# Designing a minibinder for an Acidobacteriota carbonic anhydrase

The target is a carbonic anhydrase from Acidobacteriota.

Target sequence: MPSFQPQTKINAQPTDALVVFCSDHRFRAGIEEFLNQGLRLNENYDLLVIPGGPQCLTLVEYLPKFSWAGWRWFRFLVEAHDLKQLILVAHQDCGWYKDLPLHLHDSQEPRKRQEQDLRKAQKSLAKEFPDLNIQSYYAEYDAEGRINVEALES

Starting binder sequence: DDDLMDVHMALYRVLLDIFDSVGLDDFENYETYARFEDDLEDAGVDILDEFKNGDYDDVEEFKEYARDELRDAYRYLKRRYMR

Computed backbone of the complex, before any changes:
């Protein structure tokens, strides 16, 4: 019978943290390194990886059904897992934002738009879950492909 | 601004209450449930479009109207699709 048995055992350590980031594979390993080494989470977090990452919660104007689905997932996870910490990671060069209508793509830098949308999501999340600690980050890359993850301020 | 998100979240809470109150056993099959769900969310989208296309002085008043409209849509769709 074909099977695979990893050397890594189940992590029985409890967690109260959820991390949300985009399904874009180019950033996956770099973001995981940031989470485990930079934030010292050491794999002790639940994970929600979806197209657009945390920005799916702010697409109410364009894709409200996706935004509602994202909010259902967040509520379910926060309550079912008694989460206390939420980490949101957005990234440069997001395909989700490339297809936005032109009237929402003003002459602002795309990162500034993403940060504005994240602030809106954080405000709504804080209102819905007042005991939840929310931290937002932005991942980008330089001409040499090096990834940098920066904390976002309001 | 934040008003559209506020209306969106008001509709979300109504949708959540409705979806928590129904089960697949309330429908002939899961395809019928899927039609119910899609039509209900479409009603929510229509209400959001009313807010986006209108000029409303009182967001809290619109939110109460929005909740009532979505609950009315649910009552209609319940009769149409549920056993």
């Amino acid at each position: 019978m074909p099977s695979f048995q990893p050397q890594t055992k189940i992590n029985a350590q409890p967690t109260d943290a959820l991390v949300v980031f985009c399904s874009d594979h180019r950033f996956r390993a770099g973001i995981e390194e940031f989470l485990n080494q930079g934030l010292r989470l050491n794999e002790n977090y639940d994970l929600l990886v979806i197209p657009g990452g945390p920005q799916c919660l702010t697409l109410v104007e364009y894709l409200p059904k996706f935004s509602w689905a994202g909010w259902r997932w967040f509520r379910f996870l926060v309550e079912a897992h008694d989460l206390k910490q939420l980490i949101l990671v957005a990234h440069q060069d997001c395909g989700w934002y490339k297809d936005l209508p032109l009237h929402l793509h003003d002459s602002q830098e795309p990162r500034k738009r993403q940060e504005q949308d994240l602030r809106k999501a954080q405000k709504s999340l804080a209102k819905e879950f007042p005991d939840l600690n929310i931290q937002s980050y932005y991942a980008e890359y330089d001409a040499e492909g090096r990834i940098n993850v920066e904390a976002l301020e309001s | 601004d934040d008003d559209l998100m506020d209306v969106h979240m008001a509709l979300y809470r109504v949708l959540l209450d409705i979806f928590d109150s129904v089960g697949l056993d309330d429908f002939e099959n899961y395809e019928t449930y899927a039609r119910f769900e899609d039509d209900l969310e479409d009603a929510g989208v229509d209400i959001l479009d009313e807010f986006k296309n209108g000029d409303y002085d009182d967001v809290e008043e619109f939110k109460e109207y929005a909740r009532d409209e979505l609950r009315d849509a649910y009552r209609y769709l319940k009769r149409r699709y549920m056993r």

All structures and outcomes here are model predictions, and none has been checked by experiment.

## 1. Binder positions 8 and 15

The first candidate changes H to F at position 8 and L to M at position 15, both in the binder's first helix. H8 rests against target V60, S67 and W68, hydrogen bonding to the last two, while L15 touches W68. Is predicted binding lost with these mutations?

No, it is gained, and both are carried forward. F8 gives up the side-chain hydrogen bonds, keeps a backbone bond to W68, and extends its reach to target P64 and W71. M15 stays on W68, and binder M5 now meets W71. A nonpolar ring plausibly suits this greasy patch, though the two mutations cannot be credited separately.

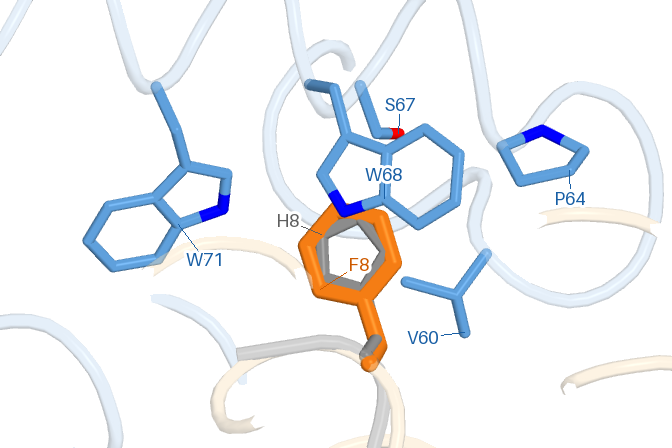
H to F at position 8 beside target V60, P64, S67, W68 and W71, with the old side chain gray, the new one orange and target residues blue. Here and below, any dashes link polar atoms that lie close in one sampled model; some don't hold up in repeat predictions, and the text doesn't count them.

## 2. Binder positions 15 and 17

This candidate changes M to L at position 15 and D to E at position 17. M15 lies against target W68, and D17 has no consistent partner on the target. Is this variant predicted to be the better binder?

No, it is predicted to be far worse, and the model cannot place it confidently. The flexible methionine may fit W68 better than branched leucine, but the starting design does dock with L15, and E17 could also be responsible. M15 and D17 stay.

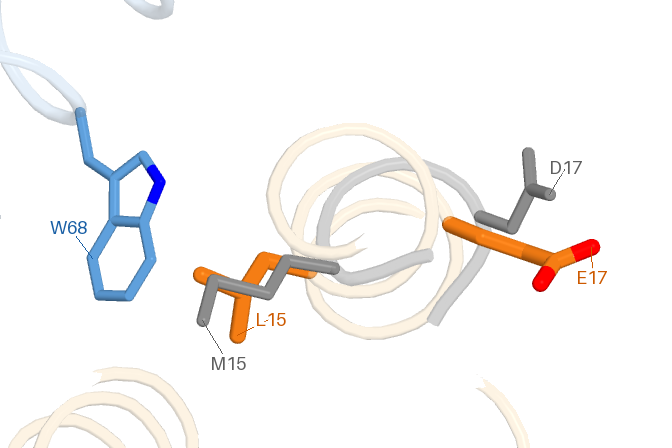
M to L at position 15 and D to E at position 17, with target W68.

## 3. Binder position 45

In the second helix, V45 nestles against target K65 and W68. Can you tell whether V to D at position 45 damages the modelled interface?

Yes, binding likely suffers badly, and no reliable bound arrangement emerges. Although aspartate could in principle pair with K65, it probably pays heavily for bringing a charge close to a tryptophan and to the binder's own acidic residues. V45 stays.

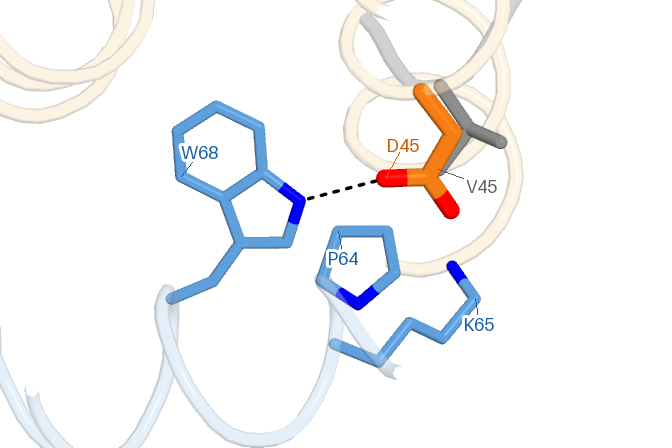
V to D at position 45, with target P64, K65 and W68.

## 4. Binder position 37

E37, also in the second helix, forms a salt bridge with target R72. Does E to A at position 37 weaken or strengthen predicted binding?

It weakens it sharply, leaving the binder's placement uncertain. Alanine has neither the charge nor the reach to engage the arginine, which suggests that this salt bridge helps anchor the helix. E37 is retained.

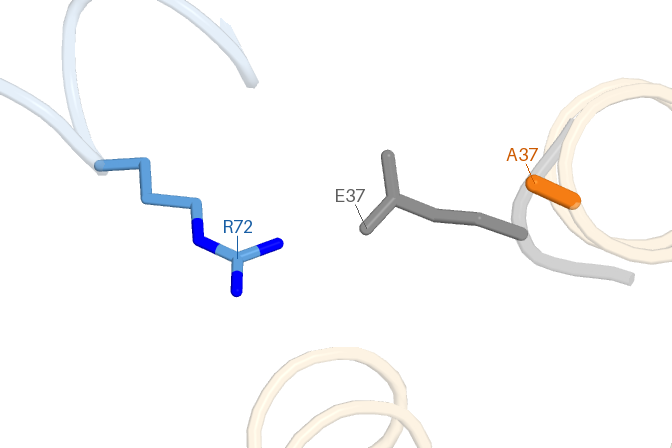
E to A at position 37, with target R72.

## 5. Binder position 16

L16, in the first helix, leans on target R75. Does L to M at position 16 compromise predicted binding relative to the best design so far?

No, it is an improvement, and M16 is carried forward. Methionine touches both R72 and R75 of the target, although binder Y12 loses contact with R72 and binder L48 with W68. Arginine has a hydrocarbon stem beneath its charged tip, and a long, pliable side chain is probably well suited to lying across two of them.

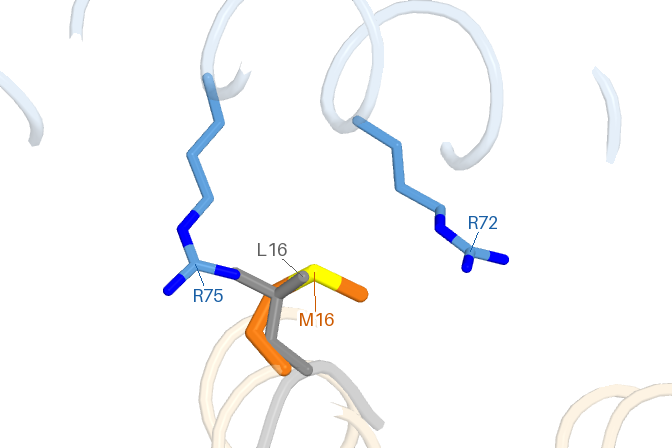
L to M at position 16, with target R72 and R75.

## 6. Binder position 38

D38, in the second helix, makes a salt bridge with target K65. Is predicted binding lost with D to R at position 38?

No, it is roughly preserved. R38 only grazes K65, so the salt bridge disappears at little cost, even with the charge reversed. The pair may be exposed to water, and binder D42 offers K65 another acidic partner. With no clear gain, D38 stays.

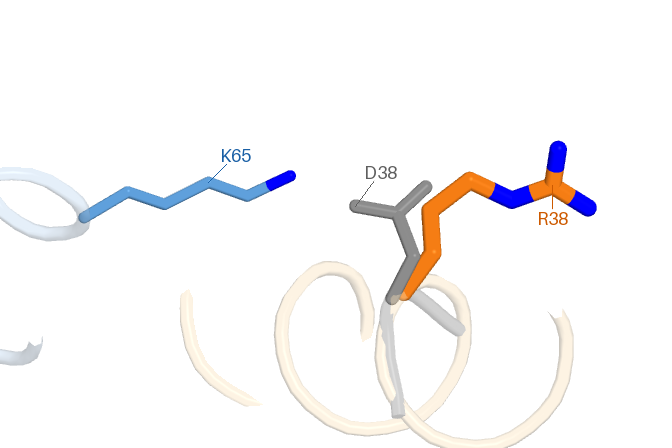
D to R at position 38, with target K65.

## 7. Binder positions 16 and 41

Here the mutations are M to L at position 16 and E to S at position 41. M16 spans target R72 and R75, while E41, in the second helix, lies along K65 and pairs with R72. Is this candidate predicted to bind better?

No, much worse, and neither mutation is kept. L16 touches only R75 and S41 only K65, so both links to R72 are gone. Binder F8 also loses its backbone bond to W68, and a salt bridge gained between binder D6 and target K127 does not compensate. Undoing the gain of candidate 5 likely explains part of the drop, and the small serine may add to it.

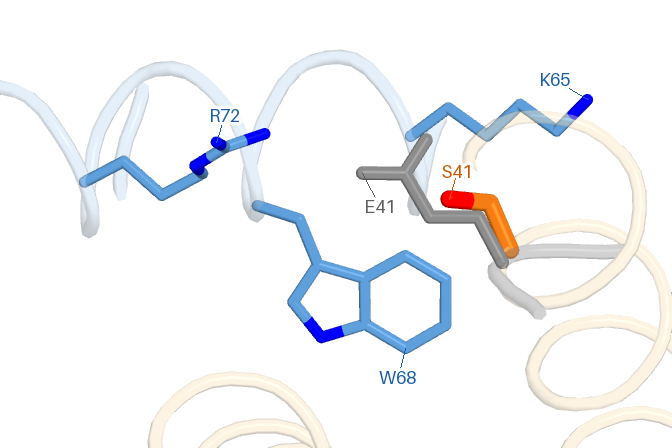
E to S at position 41, with target K65, W68 and R72.

## 8. Binder position 8

F8 sits among target V60, P64, S67, W68 and W71. Would F to Q at position 8 damage the modelled interface?

Yes, binding likely suffers a great deal. Q8 touches only W68 and lacks the backbone hydrogen bond, while binder L48 regains contact with W68. A flexible, polar amide seems a poor replacement for a broad ring on this largely nonpolar surface. F8 stays.

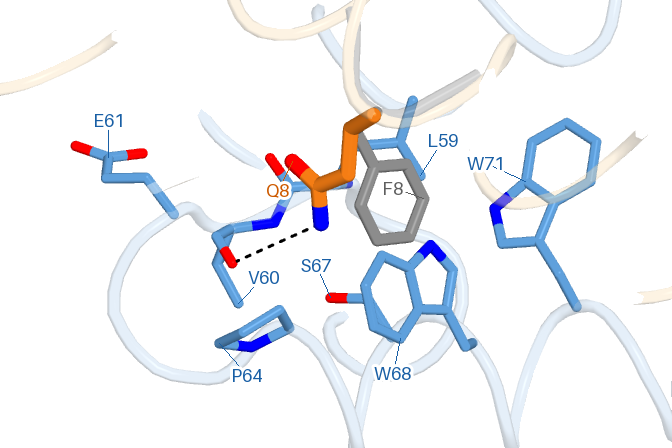
F to Q at position 8, with target V60, P64, S67, W68 and W71 among the residues drawn.

## 9. Binder position 13

R13, in the first helix, forms a salt bridge with target E128. Does R to Q at position 13 weaken or strengthen predicted binding?

Neither; it holds about steady. Q13 hydrogen bonds to the same glutamate, and binder L48 touches target W68. A neutral hydrogen-bond donor apparently serves about as well as a positive charge here. The best design so far keeps R13.

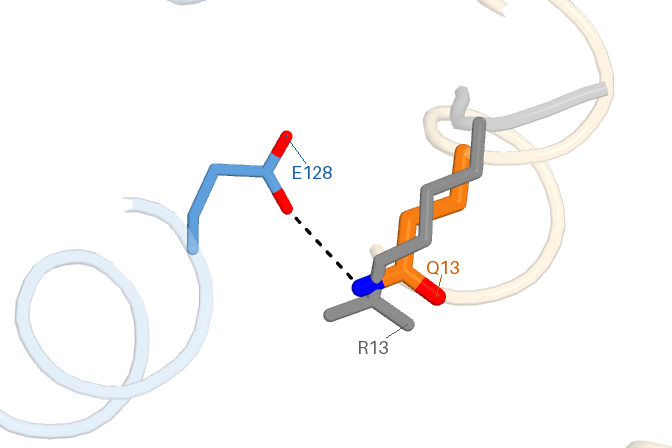
R to Q at position 13, with target E128.

## 10. Binder positions 12 and 41

This candidate changes Y to E at position 12 and E to Q at position 41. Y12 lies against target W68 and W71 and hydrogen bonds to the W71 backbone. E41 touches K65 and pairs with R72. Do these mutations compromise predicted binding relative to the best design so far?

Yes, they do, and both are dropped. E12 still touches the tryptophans but loses the hydrogen bond. It forms a salt bridge with target R75 while binder D20 loses its own, so the arginine merely changes partners. Q41 keeps K65 but not R72. Losing an aromatic ring beside the tryptophans may matter, though either mutation could account for the decline.

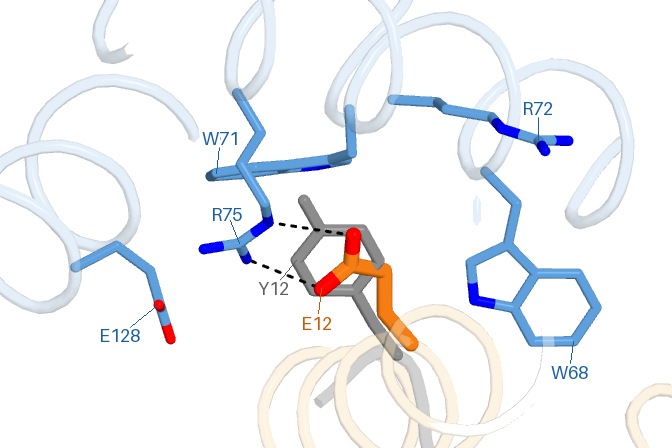
Y to E at position 12, with target W68, W71, R72, R75 and E128.

## 11. Binder positions 4 and 5

Near the start of the first helix, L4 covers target V60 and E61, and M5 touches W71. Is predicted binding lost with L to A at position 4 and M to S at position 5?

Yes, it declines steeply. A4 reaches only E61, and S5 leaves W71 and just brushes V60 and E61. Binder F8 loses its backbone bond to W68, although binder D6 gains a salt bridge with target K127. Shrinking both side chains probably uncovers the nonpolar patch, but their shares of the loss are unknown. L4 and M5 stay.

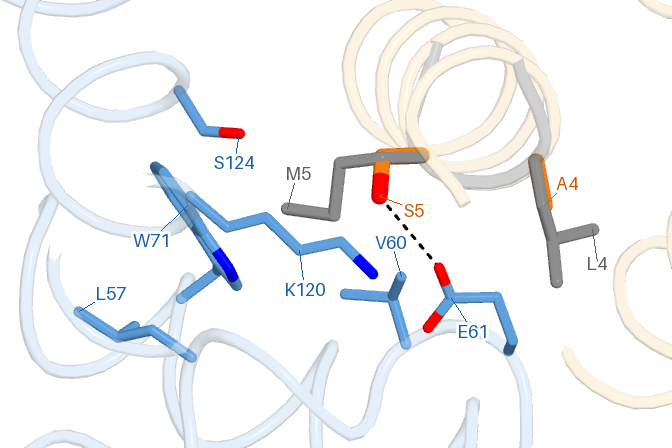
L to A at position 4 and M to S at position 5, with target V60, E61 and W71 among the residues drawn.

## 12. Binder position 20

D20, late in the first helix, forms a salt bridge with target R75. Is the variant with D to M at position 20 predicted to be the better binder?

No, it is predicted to be far worse. M20 finds no lasting contact, and binder M16 also loses R75. The aspartate may hold the arginine where M16 can rest against it, something an uncharged methionine would not do. D20 stays.

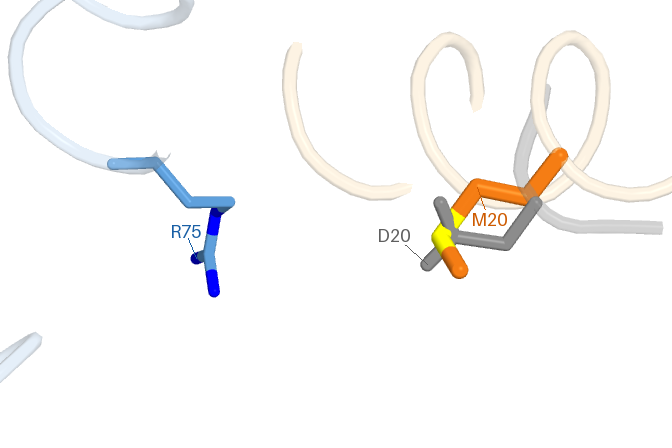
D to M at position 20, with target R75.

## 13. Binder position 20

The mutation D to E at position 20 keeps the charge that pairs with target R75 and lengthens the side chain by one carbon. Can you tell whether it damages the modelled interface?

Yes, binding likely suffers heavily. E20 makes no stable contact with the target. Charge alone is apparently insufficient, and the shorter aspartate probably puts its carboxylate at the distance and angle that R75 needs. D20 is again retained.

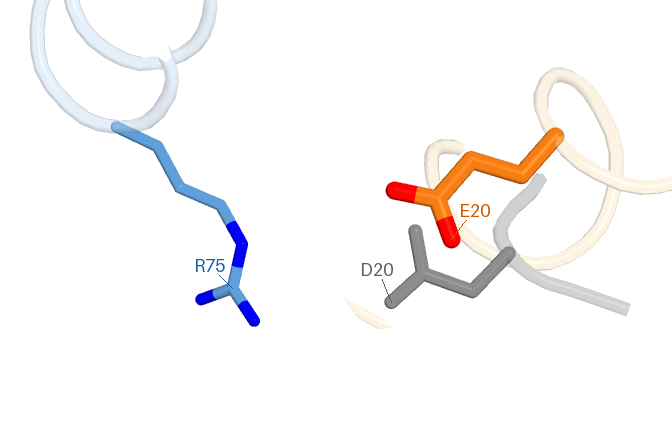
D to E at position 20, with target R75.

## 14. Binder position 8

F8 contacts target V60, P64, S67, W68 and W71. Does F to M at position 8 weaken or strengthen predicted binding?

It weakens it, though less than glutamine does. M8 keeps V60, W68 and the backbone hydrogen bond but misses P64, S67 and W71. Binder L48 picks up V60 and W68 without making up the difference. Nonpolar character seems to help here, and the breadth of a ring to help further. F8 stays.

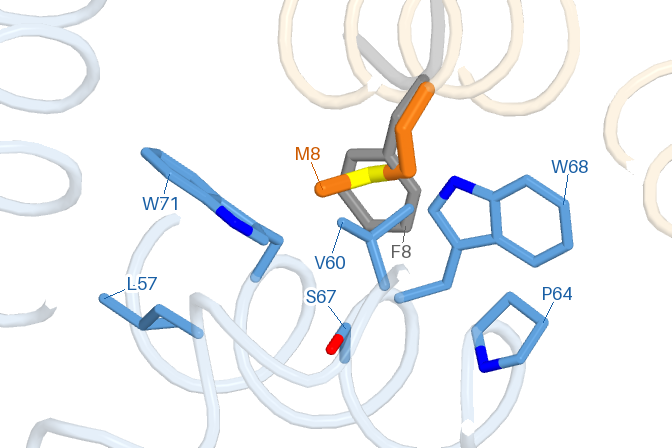
F to M at position 8, with target L57, V60, P64, S67, W68 and W71.

## 15. Binder position 41

E41 lies along target K65 and makes a salt bridge with R72. Does E to Y at position 41 compromise predicted binding relative to the best design so far?

No, it improves it, and Y41 is carried forward. The tyrosine gives up the salt bridge but rests on both K65 and W68. Binder Y33 now hydrogen bonds to R72, while binder Y12 gains contact with target E128 and binder L48 with W68. Serine and glutamine at position 41 also lose the salt bridge, but neither reaches W68, which suggests that the added aromatic packing makes the trade worthwhile.

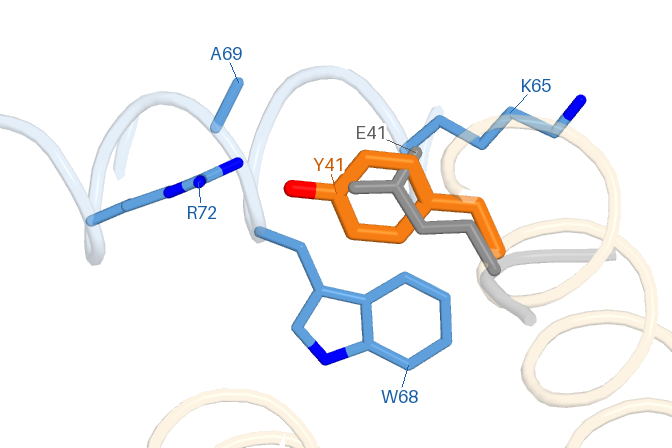
E to Y at position 41, with target K65, W68, A69 and R72.

## 16. Binder positions 6 and 37

This candidate changes D to E at position 6 and E to D at position 37. D6, in the first helix, hardly reaches target K127, while E37 pairs with R72. Is predicted binding lost?

Yes, it declines, and both mutations are dropped. E6 has no consistent partner, and D37 still forms the salt bridge. These small contact changes do not clearly explain the result or show which mutation causes it.

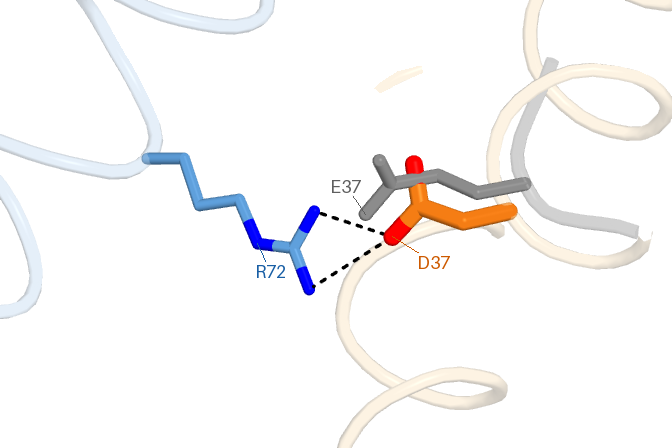
E to D at position 37, with target R72.

## 17. Binder positions 13 and 20

The mutations here are R to Y at position 13 and D to N at position 20. R13 lies against target E128 and pairs with its charge, and D20 pairs with R75. Is this variant predicted to be the better binder?

No, it is predicted to be worse and is set aside. Y13 still touches E128 and hydrogen bonds to it, but N20 does not hold R75. Binder M5 also loses target V60, and binder Y12 loses E128. The other results at position 20 make the neutral asparagine the likelier cause, although Y13 may contribute.

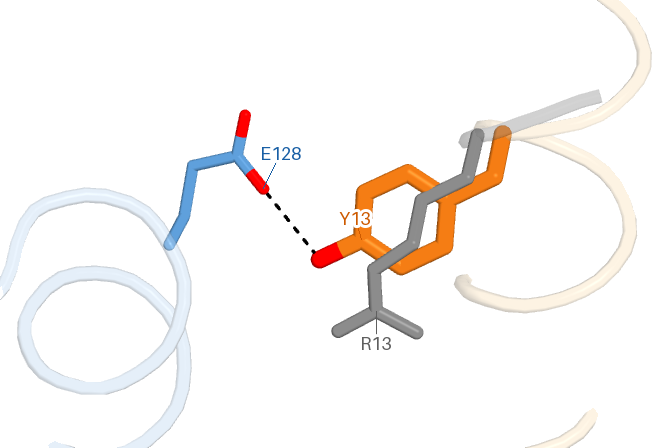
R to Y at position 13, with target E128.

## 18. Binder position 11

L11, in the first helix, sits against target W68. Would L to K at position 11 damage the modelled interface?

Yes, binding likely suffers severely, and the model finds no dependable placement for the binder. Lysine probably forces a charge into the nonpolar cluster around W68, where it would be poorly hydrated. L11 stays.

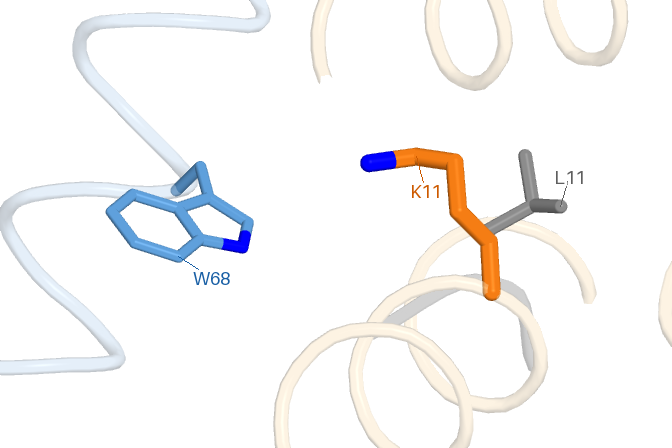
L to K at position 11, with target W68.

## The resulting design and what the predictions favor

The best design overall is candidate 15. It combines H to F at position 8, L to M at positions 15 and 16, and E to Y at position 41. It is predicted to bind far better than the starting design, with a confidently modelled interface.

Final binder sequence: DDDLMDVFMALYRVMMDIFDSVGLDDFENYETYARFEDDLYDAGVDILDEFKNGDYDDVEEFKEYARDELRDAYRYLKRRYMR

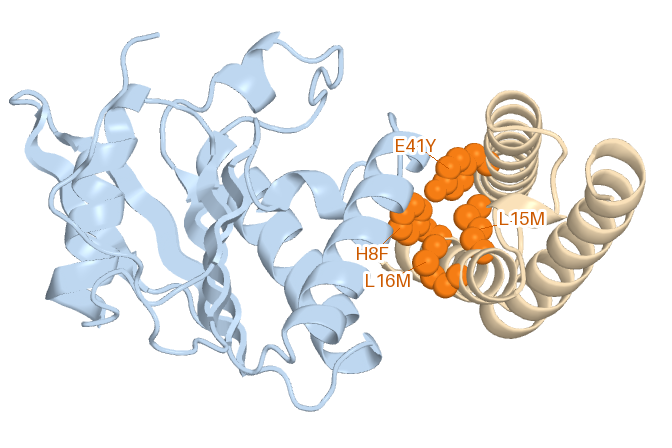
The whole final complex, with the target pale blue, the binder pale orange and the side chains that differ from the start as orange spheres.

Above all, the predictions favor nonpolar cover for target W68 and nearby V60, P64 and W71. The binder's first helix supplies L4, M5, F8, M9, L11, Y12 and M15, and its second adds Y41 and L48, with V45 alongside on target K65. Aromatic rings do best among the residues tried at positions 8 and 41. Avoid a charge at position 11 or 45, glutamine or methionine at 8, and shrinking 4 and 5 together.

For target R72 and R75, the predictions favor a flexible methionine at binder position 16, flanked by two acids. Position 20 appears to need aspartate specifically, since glutamate, asparagine and methionine all lose R75. Position 37 is best left as glutamate, as alanine there is very costly.

Other salt bridges matter less in the models. Binder position 38 tolerates a charge reversal beside target K65, and position 13 accepts a neutral hydrogen-bond donor for target E128. The predictions favor keeping the salt bridges at positions 20 and 37 and building broad, close packing around the target's tryptophans.